User: A phenylalanine on a helix, with a proline roughly one turn along, marks the site I am looking at on a SnoaL-like domain-containing protein from Cyanophyceae. The binder is a nanobody, numbered sequentially along its chain.

Target sequence: MDPSPLFVTPETKQETILDIAKRLIAAVEANNIEEYITYFAPDGAYKIANNPPIIGPQAIKDFALPIMGMFSKVSHDVHNMWQVDDNTVTVELDVTYFRKDGKVFKFPCLNIIRFQGNKVQEYQAFLDANPAFS

Starting nanobody: QVQLVESGGGSVQAGGSLRLSCAASGSIFRILIMGWYRQAPGKQRELVAAIVPGGGADYADFVKGRFTISRDNAKNTVYLQMNSLKPEDTAVYYCKALLYTEEDRRRAYTYWGQGTQVTVSS

This is the structural model for those sequences.
Amino acid sequence: MDPSPLFVTPETKQETILDIAKRLIAAVEANNIEEYITYFAPDGAYKIANNPPIIGPQAIKDFALPIMGMFSKVSHDVHNMWQVDDNTVTVELDVTYFRKDGKVFKFPCLNIIRFQGNKVQEYQAFLDANPAFS
Amino acid sequence: QVQLVESGGGSVQAGGSLRLSCAASGSIFRILIMGWYRQAPGKQRELVAAIVPGGGADYADFVKGRFTISRDNAKNTVYLQMNSLKPEDTAVYYCKALLYTEEDRRRAYTYWGQGTQVTVSS
Repeated sequence: MDPSPLFVTPETKQETILDIAKRLIAAVEANNIEEYITYFAPDGAYKIANNPPIIGPQAIKDFALPIMGMFSKVSHDVHNMWQVDDNTVTVELDVTYFRKDGKVFKFPCLNIIRFQGNKVQEYQAFLDANPAFS
Repeated sequence: QVQLVESGGGSVQAGGSLRLSCAASGSIFRILIMGWYRQAPGKQRELVAAIVPGGGADYADFVKGRFTISRDNAKNTVYLQMNSLKPEDTAVYYCKALLYTEEDRRRAYTYWGQGTQVTVSS
């Protein structure tokens, strides 16, 4: 006996990559490195300015954690966040570095975040932050 | 092959000083960060200090100004000057580097030294 077709409701709407990018940026602003690295794929890359890519969550943490400690605060003022295709979010922001000697440096920044599924495959930050590290 | 070689560990009485060294050798293209971690028995490995090529440095809170990290860029070497040592500083100290090799300039890898014992007695 074949019952009437049972309409299975679609799975709960998946979180969009725009939603994920918003949480990722919030984790960065909160200095929550443990949450931040969970958004990356196992072979996901972080690339900043002219540096070669840094591959994988552990390497990204190894890079980011000491950098976070060099400043009393790093502030992110997001102006725009766009989902520009199925897998890509761009973020336009200003980044302000509060150095421990009291000097303050503010730079415009564009982030391009490329997803594979719900994980970041590439996070590319375009800015020139060198003056804050001299 | 990249190798990190630590030296300078040993035993010292409380209040004493030690200077650790770590030399990175091999076909190195670019070092992003070098630093020191420590692991006491029964504890997790924890950051002590880290330094970037430009000289910017970070220290764990427990350092409280007692340790100074420095580097010699020409020798790919970092140093940890440890002053006012306390018994709770007793641990194995590990050098760590995040770097690119000449063989793979597109992917940074983490390298660890073998560790050097620091023992601080009362």

How do the two meet?

Advisor: The structures are models, so every effect on binding is a prediction and not a measurement. Those helical residues are the target's Phe63 and Pro66. Binder Leu32, Ile33 and Leu98 gather around Phe63, while binder Lys96 and Thr110 engage the neighboring target Asp62. On one side, binder Tyr100 meets the target loop at Pro52 and Pro53; on the other, CDR2 reaches target Met70. Each mutant is compared with the reference, the best design so far, which is initially this nanobody.

User: What does L32I/R107V do?

Advisor: Predicted binding is reduced. In the reference, CDR1 Leu32 rests against target Ile54 and Phe63, and CDR3 Arg107 against target Ile55. Both replacements branch close to the backbone and may not reach the same surfaces, but the mutant has no reliable pose in which to check that.

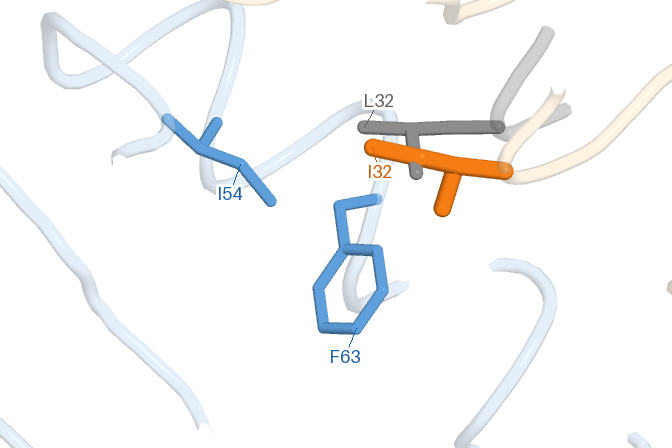
L32I beside target Ile54 and Phe63, with the old side chain gray, the new one orange and target residues blue. Dashes in these pictures mark polar contacts in a single prediction; only those that persist from model to model count as bonds in the text.

User: And Y100F/T110R, both in CDR3?

Advisor: This mutant underperforms in silico, and its placement is uncertain. Binder Tyr100 hydrogen-bonds to the backbone of target Pro52 and Pro53, which a phenylalanine side chain cannot do. Binder Thr110, hydrogen-bonded to target Asp62, becomes much longer and charged. Either change could be responsible.

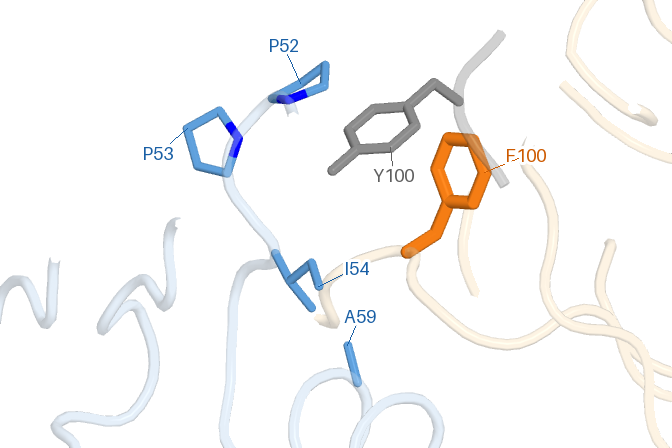
Y100F laid onto the reference pose, near target Pro52, Pro53 and Ile54.

User: What about F29M/T110F?

Advisor: Predicted binding is essentially unchanged, so the reference stays. CDR1 position 29 only grazes target Pro52 with either side chain. Binder Phe110 gives up the hydrogen bond to target Asp62 and leans against that residue instead, suggesting that this bond is replaceable.

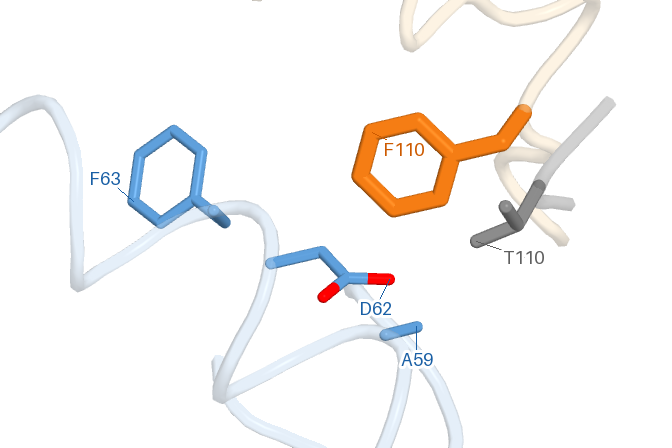
T110F beside target Ala59, Asp62 and Phe63.

User: How does A50D/Y100E fare?

Advisor: The modelled interface deteriorates, with no dependable pose. CDR2 Ala50 sits against target Pro66, and binder Tyr100 covers target Pro52 and Pro53. Both become acidic, and proline rings offer nothing to offset the cost of burying a charge, which may explain the loss.

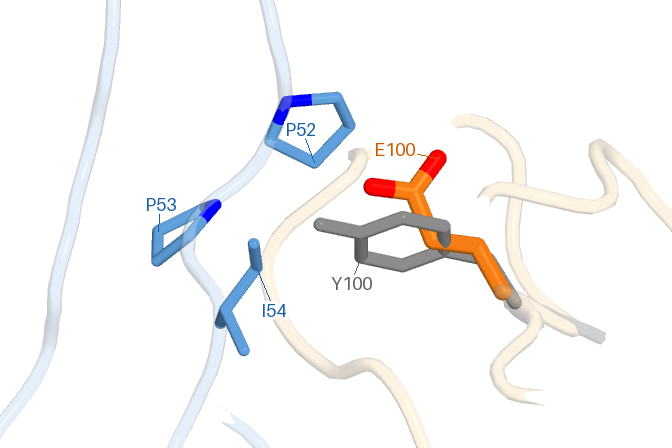
Y100E laid onto the reference pose, near target Pro52, Pro53 and Ile54.

User: What happens with L98Y/Y100H?

Advisor: The pair is predicted to diminish binding. CDR3 Leu98 contacts target Phe63, and tyrosine would bring a hydroxyl to that nonpolar spot. Histidine is shorter than binder Tyr100 and may not span the target's proline loop as well. The model cannot place this mutant with confidence, so both ideas are conjecture.

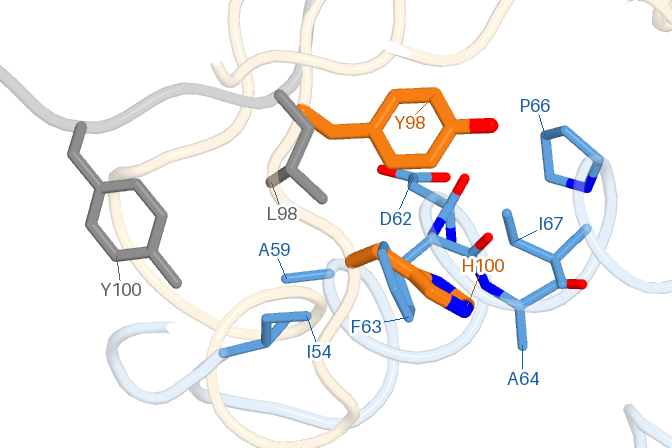
Y100H and L98Y laid onto the reference pose, near target Ile54, Asp62, Phe63 and Pro66.

User: And A57L/L98I?

Advisor: It underperforms the reference in silico and settles into no clear pose. CDR2 Ala57, which only brushes target Met70, grows larger, while isoleucine reshapes the binder side chain facing target Phe63. Both remain hydrophobic, so shape is a likelier problem than polarity.

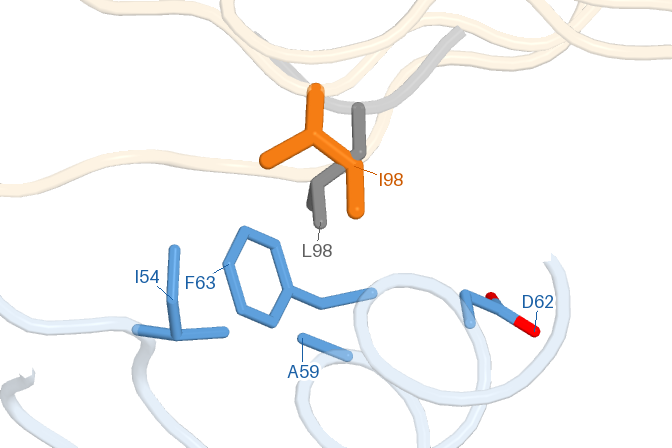
L98I beside target Ile54, Ala59, Asp62 and Phe63.

User: What does G56L/R106S do?

Advisor: Predicted binding is greatly improved, and this mutant becomes the reference. CDR2 Gly56 hardly reaches target Met70, whereas leucine nestles among target Met70, Phe71, Arg99 and Phe133, and its backbone hydrogen-bonds to that of Phe133. CDR3 position 106 stays in marginal contact with target Pro53 and Ile55, and binder Ala50 loses its contact with target Pro66. Filling a largely hydrophobic hollow is the plausible source of the gain, although the two substitutions are not separated.

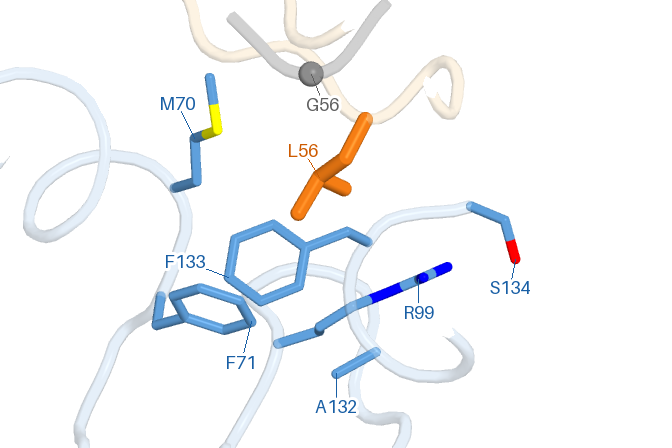
G56L among target Met70, Phe71, Arg99 and Phe133.

User: From there, what about L32T/G55Y?

Advisor: The modelled interface deteriorates sharply, leaving no trustworthy pose. Threonine offers less nonpolar surface than binder Leu32 to target Ile54 and Phe63. CDR2 Gly55 just skims target Phe133, and a tyrosine there may crowd the target or strain the binder's loop.

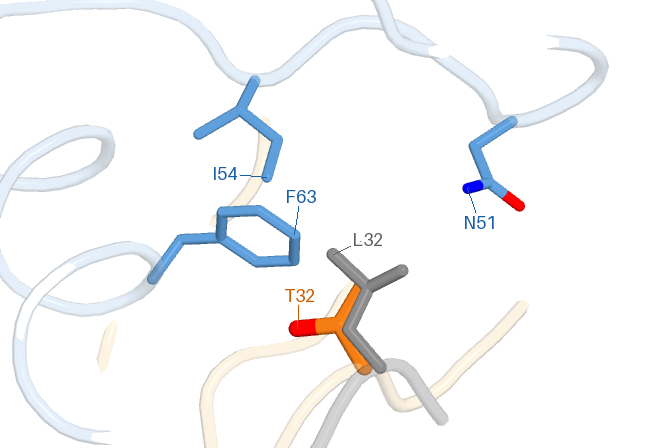
L32T beside target Asn51, Ile54 and Phe63.

User: How does L56V/T110L compare?

Advisor: Predicted binding is greatly reduced. Binder Val56 still touches target Met70, Arg99 and Phe133, but loses Phe71 and the backbone hydrogen bond. Binder Leu110 trades its predecessor's hydrogen bond to target Asp62 for simple contact. A similar trade is tolerated in F29M/T110F, so the shorter side chain at 56 is the likelier cause.

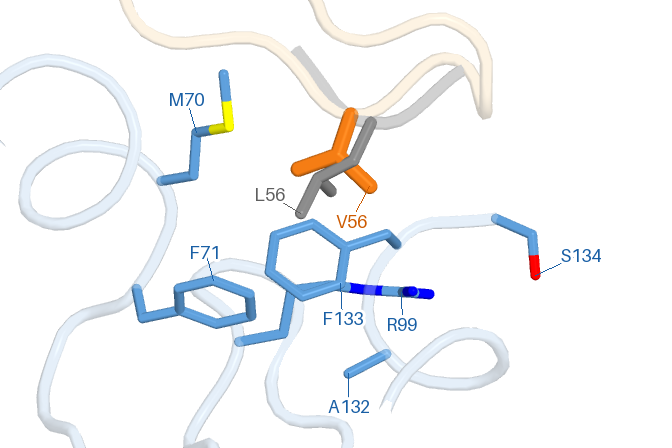
L56V among target Met70, Phe71, Arg99 and Phe133.

User: And P53S/L98F?

Advisor: This mutant outperforms the reference in silico and replaces it. Binder position 53, in CDR2, makes no lasting target contact either way. Where binder Leu98 meets only target Phe63, phenylalanine also reaches Ile54, Ala59 and Asp62. Binder Ile33 picks up contact with Phe63, while binder Leu32 lets go of Ile54. A broad ring without a hydroxyl seems to suit this mostly nonpolar patch, though the serine may also contribute.

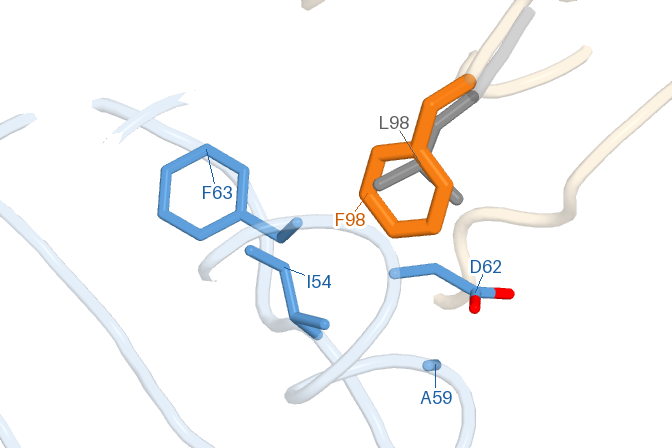
L98F beside target Ile54, Ala59, Asp62 and Phe63.

User: What is the effect of I33L/G55A?

Advisor: It is predicted to diminish binding substantially. CDR1 Ile33 spans target Phe63, Pro66 and Ile67, but leucine keeps only Pro66, so the position of the branch appears to matter. Binder Ala55 touches target Phe133 as lightly as glycine does, although it could restrict the loop's backbone.

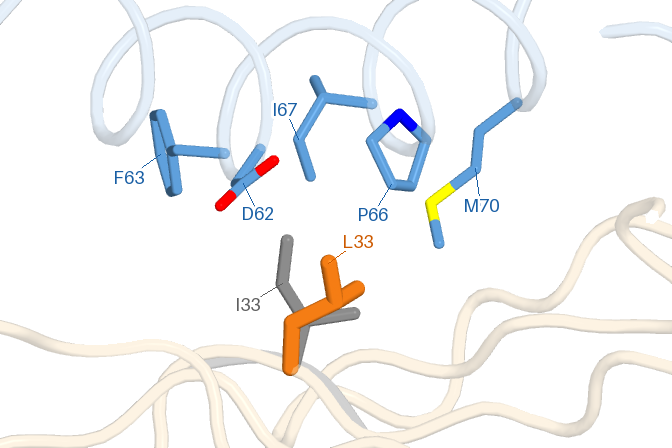
I33L beside target Phe63, Pro66 and Ile67.

User: What about F29Q/G55L?

Advisor: Predicted binding drops steeply, and the pose becomes uncertain. In the current reference, binder Phe29 lies against target Pro52, a ring-to-ring contact that glutamine cannot reproduce. Binder Gly55, near target Phe133, again acquires a side chain. Tyrosine, alanine and leucine there all accompany large losses, hinting that glycine is needed, but each comes with a second substitution.

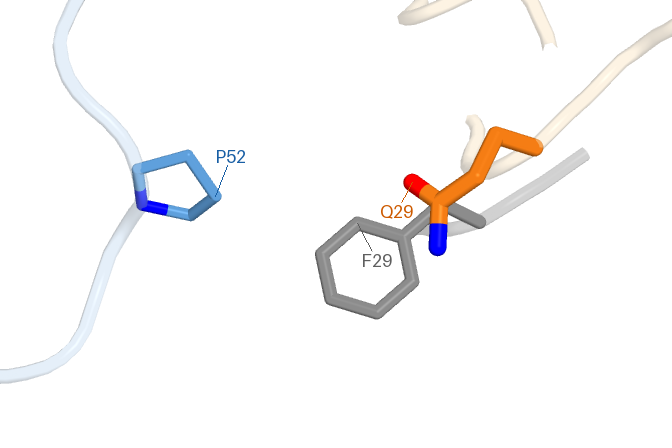
F29Q beside target Pro52.

User: And I33K/D58E?

Advisor: The mutant underperforms badly in silico, without a convincing pose. Lysine puts a charge where binder Ile33 meets the nonpolar target Phe63, Pro66 and Ile67. CDR2 Asp58 contacts target Gly69 and Met70 and forms a salt bridge with target Lys100. Glutamate keeps the charge, but its extra length could upset that fit.

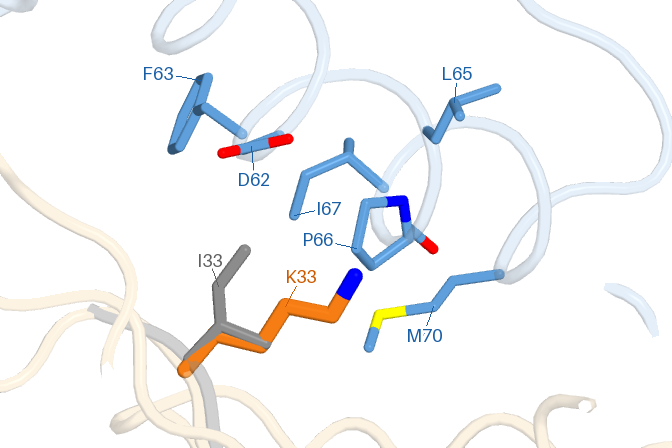
I33K laid onto the reference pose, near target Phe63, Pro66 and Ile67.

User: How does R30L/Y100W fare?

Advisor: It is predicted to boost binding and becomes the reference. CDR1 Arg30 hydrogen-bonds to the backbone of target Asn50 and rests on target Pro52, whereas leucine only skirts Asn51 and Pro52. Binder Trp100 still covers target Pro52 and Pro53, adds Ile54, and keeps the hydrogen bond to the Pro53 backbone while losing the one to Pro52. A large ring with a hydrogen-bond donor may be what this loop favors, which fits the losses with phenylalanine, glutamate and histidine. The share due to Leu30 is unknown.

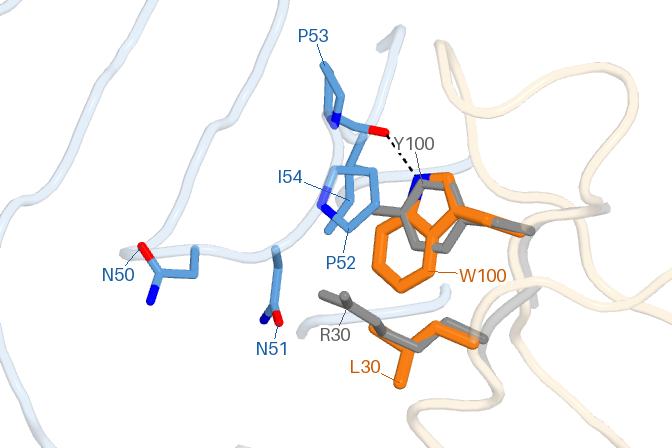
Y100W and R30L beside target Asn50, Asn51, Pro52, Pro53 and Ile54.

User: What does F98L/S106A do?

Advisor: The modelled interface deteriorates markedly. Returning binder position 98 to leucine keeps target Phe63 but gives up Ile54 and Asp62. Binder Ile33 also loses Phe63, although binder Leu30 gains contact with target Pro52. Position 106 remains peripheral as alanine, so the result supports the case for the ring at 98 without isolating it.

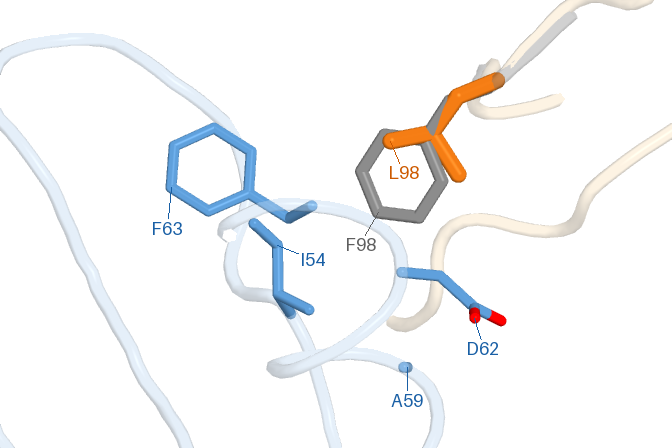
F98L beside target Ile54, Ala59, Asp62 and Phe63.

User: And L32Y/S106L?

Advisor: Predicted binding is much reduced. Binder Tyr32 retains target Phe63 and adds Ile67, yet binder Ile33 loses its contact with Phe63. Binder Leu106, like serine, only grazes target Pro53 and Ile55. The bulkier ring may displace its neighbor, so an added contact need not mean a better fit.

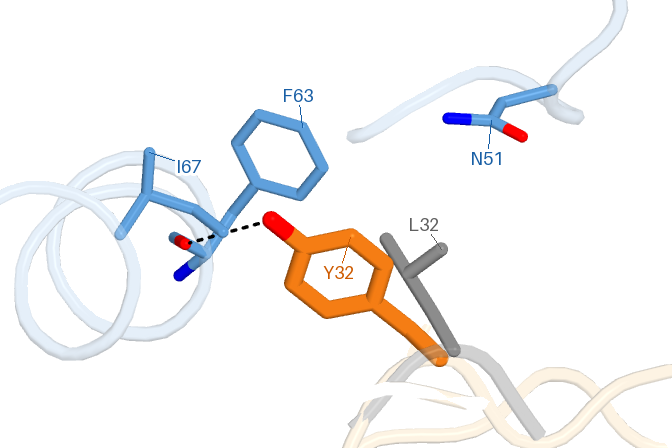
L32Y beside target Asn51, Phe63 and Ile67.

User: What about L32F/I51D?

Advisor: It underperforms by a wide margin in silico, and no pose is well supported. Phenylalanine enlarges binder Leu32 next to target Phe63. CDR2 Ile51 has little contact with target Met70, but this position usually faces a nanobody's core, so aspartate might disturb the binder itself.

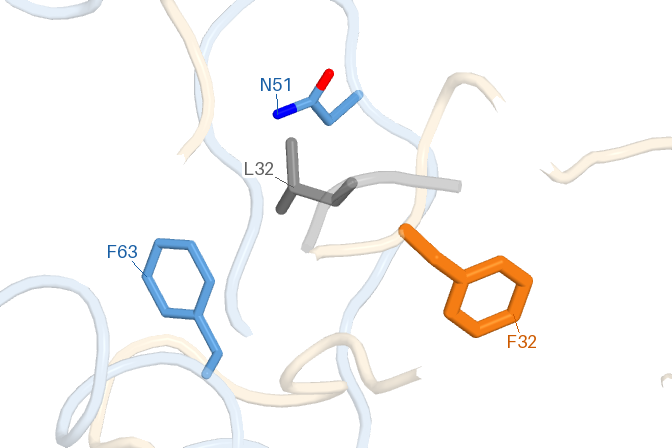
L32F laid onto the reference pose, near target Asn51 and Phe63.

User: Which design comes out best overall?

Advisor: The one carrying R30L/P53S/G56L/L98F/Y100W/R106S. Its predicted binding is greatly improved over the start, and its interface is modelled with confidence.

Final nanobody: QVQLVESGGGSVQAGGSLRLSCAASGSIFLILIMGWYRQAPGKQRELVAAIVSGGLADYADFVKGRFTISRDNAKNTVYLQMNSLKPEDTAVYYCKAFLWTEEDRSRAYTYWGQGTQVTVSS

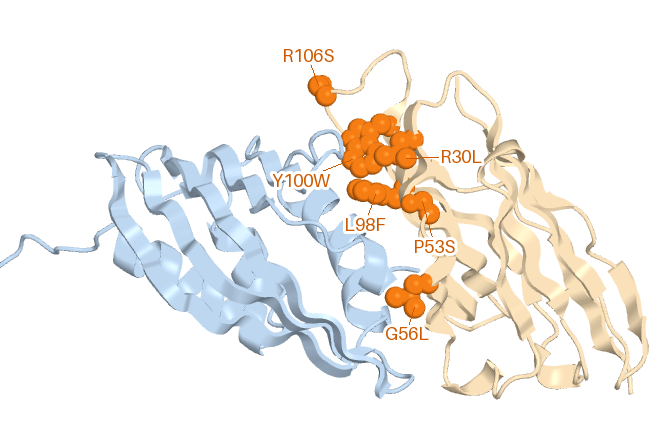
The final complex, with the target pale blue, the binder pale orange and side chains that differ from the start as orange spheres.

User: What does this target want from a binder?

Advisor: The predictions favor closely fitted hydrophobic side chains in three areas, with the caveat that every substitution comes paired with another. Around target Phe63, they favor binder Phe98, Ile33 and Leu32. In the hollow of target Met70, Phe71, Arg99 and Phe133, they favor binder Leu56 with its backbone hydrogen bond, supported by Val52. Along the target's Pro52 to Ile54 loop, they favor binder Trp100, which both covers the surface and donates a hydrogen bond, with Phe29 alongside.

At the edges, binder Asp58 pairs with target Lys100 and binder Arg107 lies against target Ile55. Binder Thr110 hydrogen-bonds to target Asp62, though phenylalanine appears tolerated there.

The predictions argue against charges facing the nonpolar patches, smaller side chains at binder positions 56, 98 and 100, and replacing binder Gly55. They also discourage reshaping binder Leu32 or Ile33, where even an exchange between leucine and isoleucine accompanies a loss in predicted binding.